How does a small protein hold on to a mostly helical surface where greasy side chains are interspersed with polar and charged ones? Burying the former means finding company or water for the latter. That is the problem posed by this site on a DUF2935 domain-containing protein from Cohnella luojiensis, approached here with an 82-residue, two-helix minibinder.

Target sequence: MVVRFIESVIRSGSVISPTLYKEVLNLVKHCLDQSVQFIQFLQYLKQNSEPIKKNPTAIVVLNHIIRESEYFVGIAQTLLYSQR

Starting binder: MSKKDETKTIKEFKDAFKENAKKSLEAKAEAIKKRAKEDSSDDDDDDDDDEIEFVKEIVKFMNSYFDRLFEDLDDFIDALEE

Backbone model:
């Protein structure tokens, strides 16, 4: 999934108008900003909610969600910054 | 505050985020596609098709991300309710 996204962005960057390409990457950034805010809420719960902290199964799932979301955000940010 | 109240709050936050994320993605994607069509008033096929296809591919990718996120959130909520 991430590899296919990277390939699609690179392929399209050379064939479409620069204005449209930038608008689409801004859409991706908007979606990522929403995810970042949600991740911050989940990290707050992990650090501060006693019912969650005492539930090992919930902690495992929560850590997976945070890690997957941070990985996706990092890749998308790299693409936005390395745009040529 | 009981864990039932916290779980209910998390469910409500998840549902609101799911609705807002998908609605925002769809609305912005449609606006981008409309501007791309208006700017190429003389249609010529290949340029417009590539641009629309790019938007569709990105929307498909973002929807796949959101769908997986929301499935994982359902698993998280299930773990809280056990």
């Amino acid at each position: 999934m991430v590899v296919r996204f990277i390939e699609s962005v690179i392929r399209s960057g050379s064939v479409i108008s620069p204005t449209l390409y930038k608008e689409v990457l801004n859409l991706v950034k908007h979606c990522l900003d929403q995810s970042v805010q949600f991740i911050q809420f989940l990290q707050y719960l992990k650090q501060n909610s006693e019912p969650i902290k005492k539930n090992p199964t919930a902690i495992v799932v929560l850590n997976h969600i945070i890690r997957e979301s941070e990985y996706f955000v990092g890749i998308a940010q790299t693409l936005l910054y390395s745009q040529r | 505050m009981s864990k039932k109240d916290e779980t209910k709050t998390i469910k409500e936050f998840k549902d609101a985020f799911k609705e807002n994320a998908k609605k925002s993605l769809e609305a912005k994607a449609e606006a981008i596609k409309k501007r791309a069509k208006e700017d190429s008033s003389d249609d010529d096929d290949d340029d417009d098709d590539d641009e629309i296809e790019f938007v569709k591919e990105i929307v498909k990718f973002m929807n796949s991300y959101f769908d997986r996120l929301f499935e994982d959130l359902d698993d998280f909520i299930d773990a809280l309710e056990e």

All structures and binding effects here are computed from modelled interfaces, not measured. A script chooses the mutations, always in the binder, and each variant is built on and compared with the best design so far, the incumbent.

## Positions 10, 24 and 25

Q: How do leucine in place of Ile10, proline in place of Ser24 and arginine in place of Leu25 look for binding?

A: Poor; predicted binding deteriorates sharply, with no reliable pose. Originally, Ile10 touches the target's Leu45, Ser24 hydrogen-bonds to its His30, and Leu25 meets its Leu27 and Cys31. A mid-helix proline or a charge facing nonpolar partners could each be responsible.

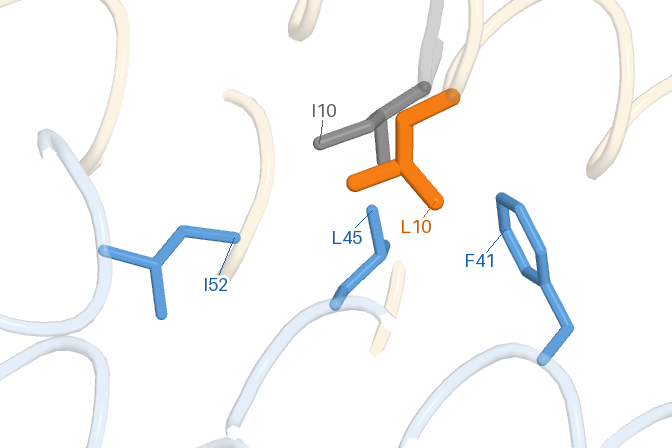
Leucine in place of Ile10 near target Phe41, Leu45 and Ile52, with the old side chain gray, the new one orange and target residues blue. Here and below, any dashes link polar atoms that lie close in one sampled model; the text counts only contacts that most of the models share.

## Positions 17, 25 and 72

Q: Do leucine in place of Phe17, tyrosine in place of Leu25 and valine in place of Asp72 favour binding?

A: They strongly disfavour it in the prediction, leaving no dependable pose. Phe17 normally lies against the target's Gln34 and Phe38, and Asp72 against its Ile65. Losing a ring at 17 or crowding position 25 might be the trouble.

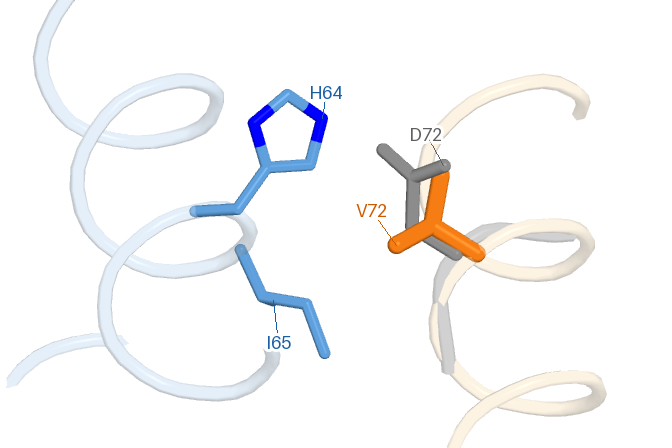
Valine in place of Asp72, beside target His64 and Ile65.

## Positions 54 and 76

Q: What verdict would you give alanine in place of Phe54 with tyrosine in place of Phe76?

A: Unfavourable; computed binding falls steeply, and the placement is uncertain. Phe54 covers a target patch including Val9, Ile16 and Val24, while Phe76 nestles among the target's Ile52, Ala58 and Leu62. Alanine may leave a hollow, and tyrosine may bury an unpartnered hydroxyl.

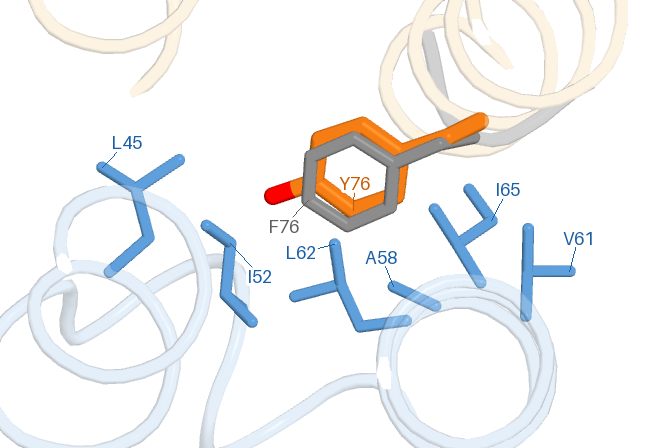
Tyrosine in place of Phe76, among target Ile52, Ala58, Val61 and Leu62.

## Positions 64 and 65

Q: Is isoleucine in place of Ser64, with leucine in place of Tyr65, an upgrade?

A: No, it's a predicted downgrade, without a trustworthy pose. Ser64 only grazes the target's Met1, but Tyr65 touches its Phe72 and hydrogen-bonds to its Ser35 and Ser69. Leucine cannot supply those bonds, making it the likelier culprit.

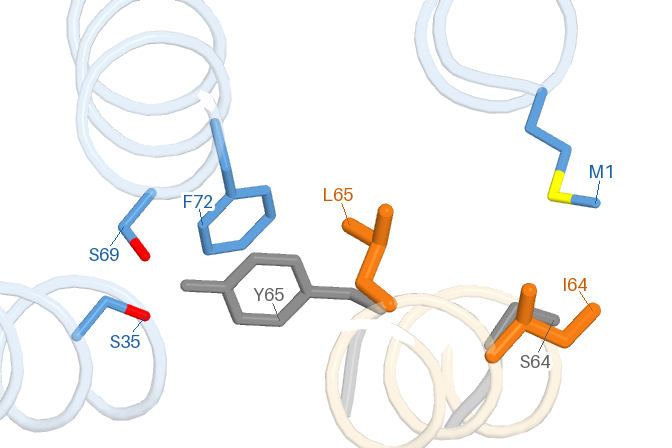
Leucine in place of Tyr65 and isoleucine in place of Ser64, with target Met1, Ser35, Ser69 and Phe72.

## Position 58

Q: Does valine in place of Ile58 make the binder bind better?

A: Yes, predicted binding goes up, and this variant becomes the incumbent. Valine keeps isoleucine's contacts with the target's Phe5 and Val24 and adds its Val28. Elsewhere, binder Asp50 gains a salt bridge to target Arg11. A smaller side chain reaching more partners suggests that the helix settles more snugly.

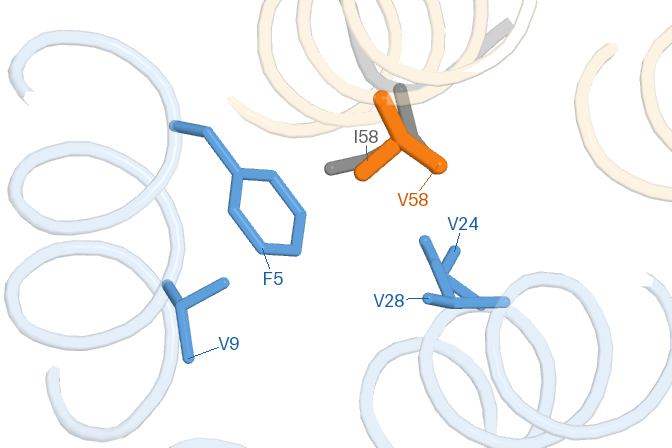
Valine in place of Ile58, near target Phe5, Val9, Val24 and Val28.

## Positions 6, 62 and 66

Q: With valine in place of Glu6, isoleucine in place of Met62 and tryptophan in place of Phe66, does binding drop?

A: No, it climbs in the model, and all three carry forward. Position 6 trades a hydrogen bond to the target's Ser49 for nonpolar contact with its Pro51 and Ile52. Positions 62 and 66 both keep target Cys31, and the larger tryptophan also reaches target Gln34. Better coverage plausibly outweighs losing that bond and the Asp50 salt bridge, though no mutation can claim sole credit.

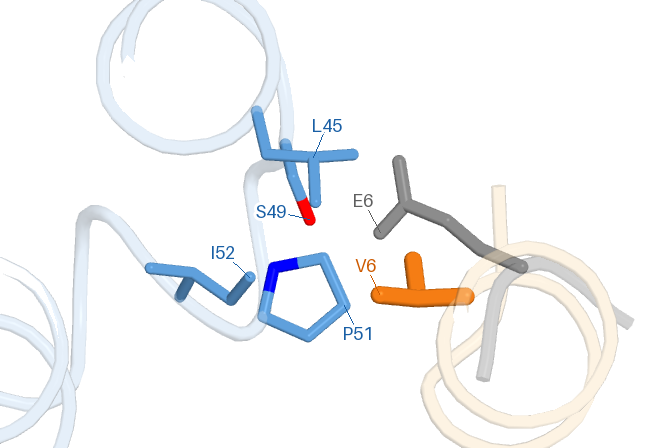
Valine in place of Glu6, near target Ser49, Pro51 and Ile52.

## Position 54

Q: How does isoleucine in place of Phe54 look?

A: Unremarkable, with predicted binding about unchanged, so phenylalanine stays. Isoleucine keeps the target's Ser12 and Ile16 but lets go of its Val9, Tyr21 and Val24. Meanwhile, binder Trp66 picks up target Ser35 and Phe38, which may compensate. The ring itself appears dispensable.

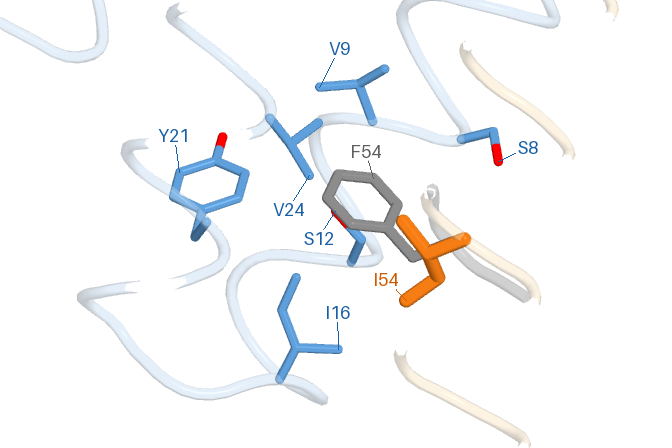
Isoleucine in place of Phe54, near target Val9, Ser12, Ile16, Tyr21 and Val24.

## Positions 51 and 72

Q: Do valine in place of Glu51 and arginine in place of Asp72 favour or disfavour binding?

A: They disfavour it, by the computation. Asp72 sits near the target's like-charged Glu68, and arginine turns that into a salt bridge. But Val51 loses glutamate's hydrogen bond to the backbone of target Ser17 and its contact with target Leu20. Those losses may outweigh an exposed charge pair, which must compete with water.

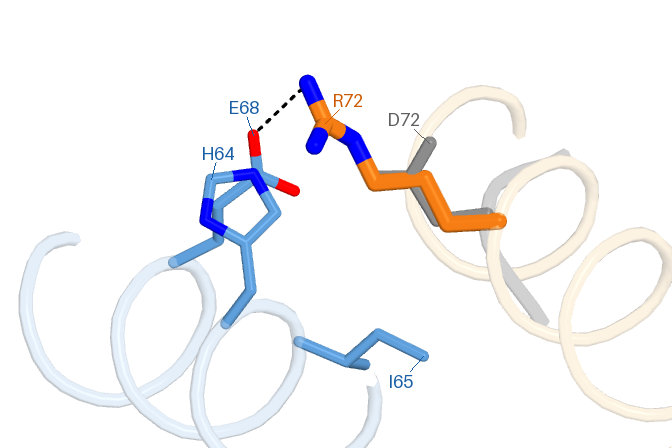
Arginine in place of Asp72, beside target His64, Ile65 and Glu68.

## Positions 17, 35 and 72

Q: What is the verdict on proline in place of Phe17, alanine in place of Arg35 and glutamate in place of Asp72?

A: Very unfavourable; predicted binding plunges and no convincing pose emerges. Proline removes the ring against target Phe38 and may distort the first helix. Alanine cannot make Arg35's salt bridge to target Glu23, and glutamate retains the negative charge near target Glu68. Any of these could contribute.

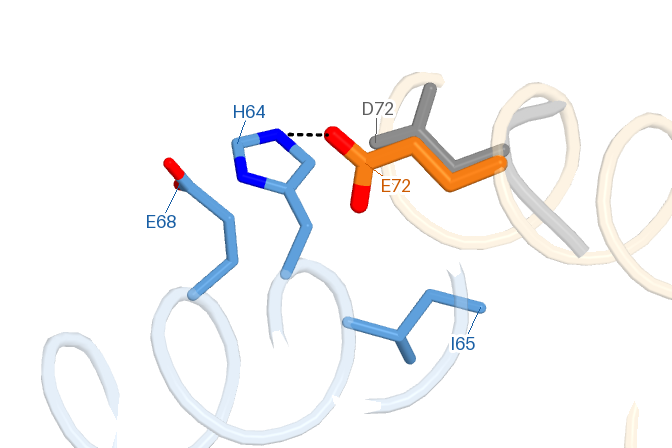
Glutamate in place of Asp72, with target His64, Ile65 and Glu68.

## Positions 21 and 72

Q: Does valine in place of Ala21, with leucine in place of Asp72, beat the incumbent?

A: Yes, it's a predicted upgrade, and both are kept. Position 21 only brushes target Gln34, before and after. Leucine removes the like charge near target Glu68, retains target Ile65 and adds target His64. That makes position 72 the more plausible source of the gain, although it is not tested alone.

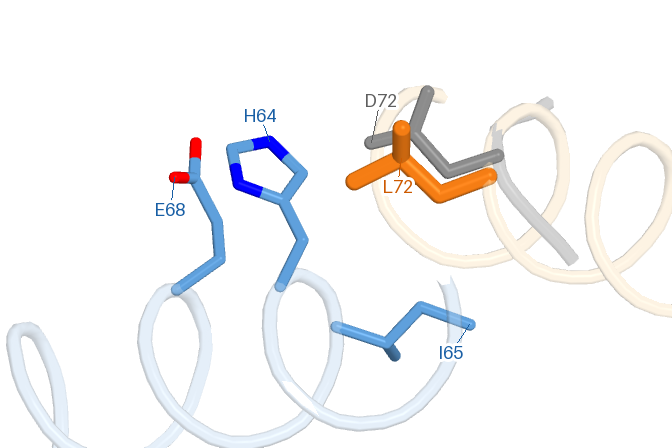
Leucine in place of Asp72, near target His64, Ile65 and Glu68.

## Positions 13 and 69

Q: Do leucine in place of Phe13 and tryptophan in place of Leu69 improve binding?

A: No, the variant is expected to bind far worse. Leu13 still touches the target's Phe41 but loses its Phe38. Trp69 meets only the same target residues as leucine, Phe38 and Ser69, and binder Ser24 loses its hydrogen bond to target Gln34. Shrinking one side chain and enlarging another may upset the fit around Phe38.

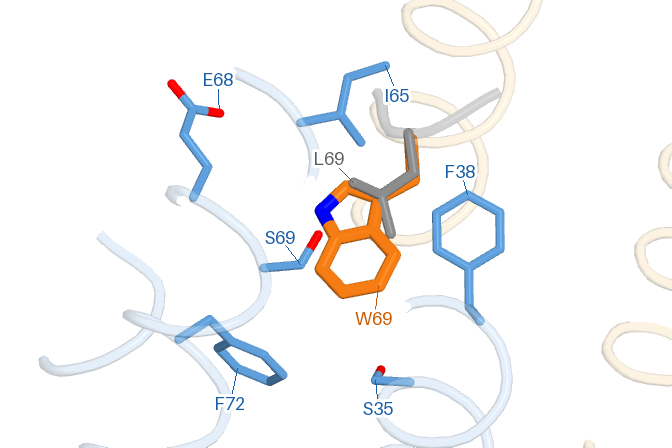
Tryptophan in place of Leu69, among target Phe38, Ile65, Glu68 and Ser69.

## Positions 47, 49 and 61

Q: Judge glutamine in place of Asp47, glutamate in place of Asp49 and arginine in place of Phe61: does binding drop?

A: No, modelled binding rises, giving a new incumbent. Positions 47 and 49 make no lasting target contact in either form. Arg61 keeps the target's Val2 and Phe5, presumably through its hydrocarbon stem, but gives up its Met1 and Phe72. The contacts do not readily explain this gain.

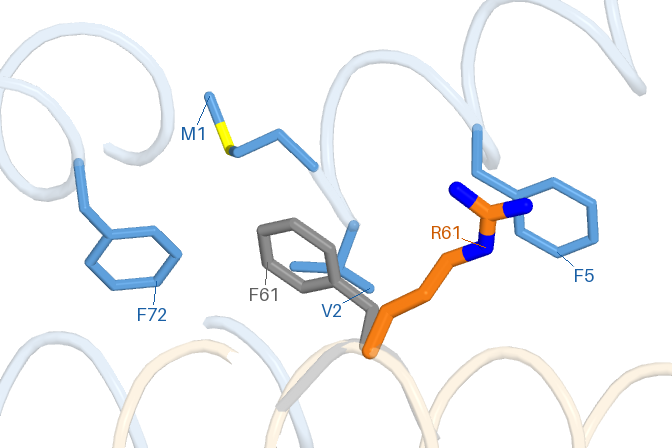
Arginine in place of Phe61, near target Met1, Val2, Phe5 and Phe72.

## Positions 21, 32 and 66

Q: How do histidine in place of Val21, tyrosine in place of Ile32 and histidine in place of Trp66 look?

A: Poor; predicted binding is much weaker. His21 gains a hydrogen bond to target Gln34, and Tyr32 swaps the target's Glu23 and Leu27 for its Leu20. Where Trp66 spans the target's Cys31, Gln34, Ser35 and Phe38, the smaller, more polar histidine scarcely reaches Cys31. That lost coverage is a likely contributor.

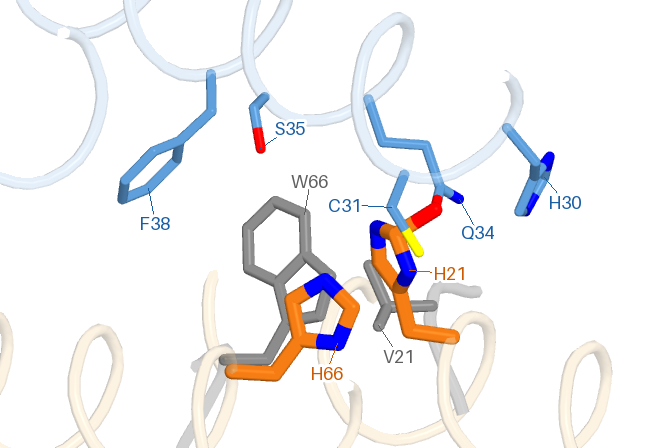
Histidine in place of both Trp66 and Val21, near target Cys31, Gln34, Ser35 and Phe38.

## Positions 20, 24 and 69

Q: Do glutamate in place of Asn20, threonine in place of Ser24 and lysine in place of Leu69 favour or disfavour binding?

A: Neither, in the prediction, so the incumbent stands. Position 20 stays peripheral, and threonine preserves serine's hydrogen bonds to the target's His30 and Gln34. Lys69 keeps leucine's contacts and adds a salt bridge to target Glu68, but binder Tyr65 loses its bond to target Ser69. These may cancel.

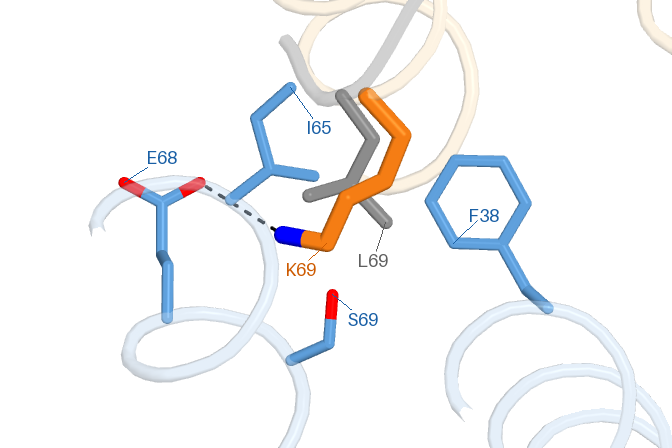
Lysine in place of Leu69, with target Phe38, Ile65, Glu68 and Ser69.

## Position 69

Q: What verdict would you give methionine in place of Leu69?

A: Neutral; computed binding is flat, and leucine remains. Methionine keeps the target's Phe38 and Ser69 and adds its Glu68, while binder Leu73 loses target Ile65. As with lysine, a flexible chain seems to fit without offering an advantage.

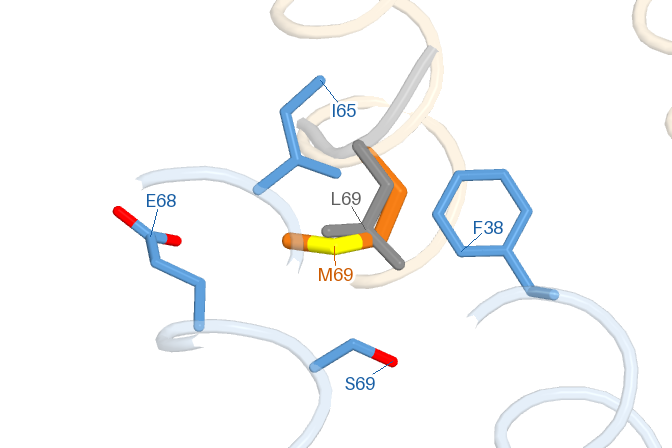
Methionine in place of Leu69, beside target Phe38, Ile65, Glu68 and Ser69.

## Positions 3, 68 and 82

Q: Are leucine in place of Lys3, proline in place of Arg68 and aspartate in place of Glu82 an upgrade?

A: No, they're a predicted sideways move and are not kept. Leucine touches target Pro51 just as lysine does. Position 68 loses a glancing contact with target His64, and position 82 stays off the interface. Little is traded, although tolerance of a helical proline is surprising.

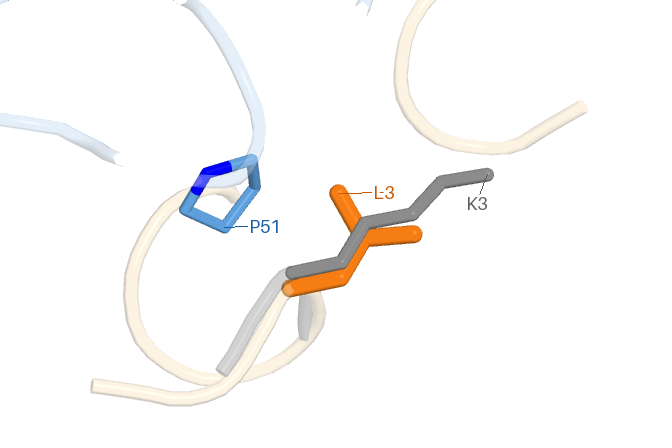
Leucine in place of Lys3, beside target Pro51.

## What the target wants

The best design overall is the variant that introduces Arg61. It carries Val6, Val21, Gln47, Glu49, Val58, Arg61, Ile62, Trp66 and Leu72, and is predicted to bind far better than the start, with a confidently modelled interface.

Final binder: MSKKDVTKTIKEFKDAFKENVKKSLEAKAEAIKKRAKEDSSDDDDDQDEDEIEFVKEVVKRINSYWDRLFELLDDFIDALEE

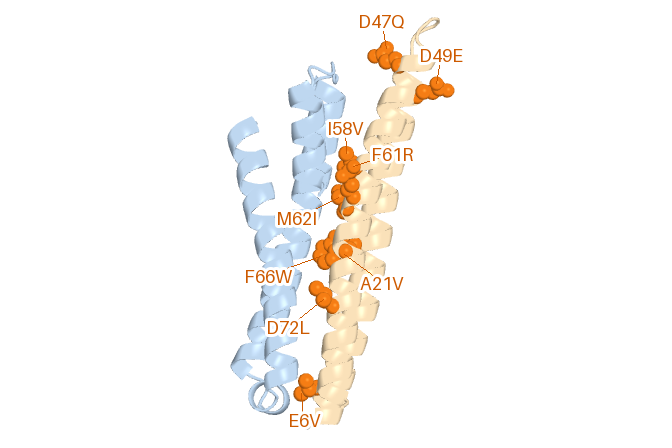
The final complex, with the target pale blue, the binder pale orange and side chains that differ from the start as orange spheres.

The predictions favour a long, well-fitted nonpolar face. At its centre, binder Phe13, Phe17, Trp66, Leu69 and Leu73 surround target Phe38. At one end, binder Val6 and Phe76 meet target Ile52. At the other, the patch around target Val24 prefers valine to isoleucine at binder position 58 and accepts phenylalanine or isoleucine at 54. Position 69 takes leucine or a flexible chain, while 72 fares best in the variant with leucine.

The favoured designs also keep their polar partnerships: a small hydroxyl side chain at binder position 24 for target His30 and Gln34, Tyr65 for target Ser35 and Ser69, Arg35 for target Glu23, and Glu51 for target Ser17.

The predictions caution against shrinking the central aromatics, putting tryptophan at 69, placing proline in the first helix or counting on a salt bridge to target Glu68 to improve things. These warnings come from combined mutations, so the blame on any one remains an inference.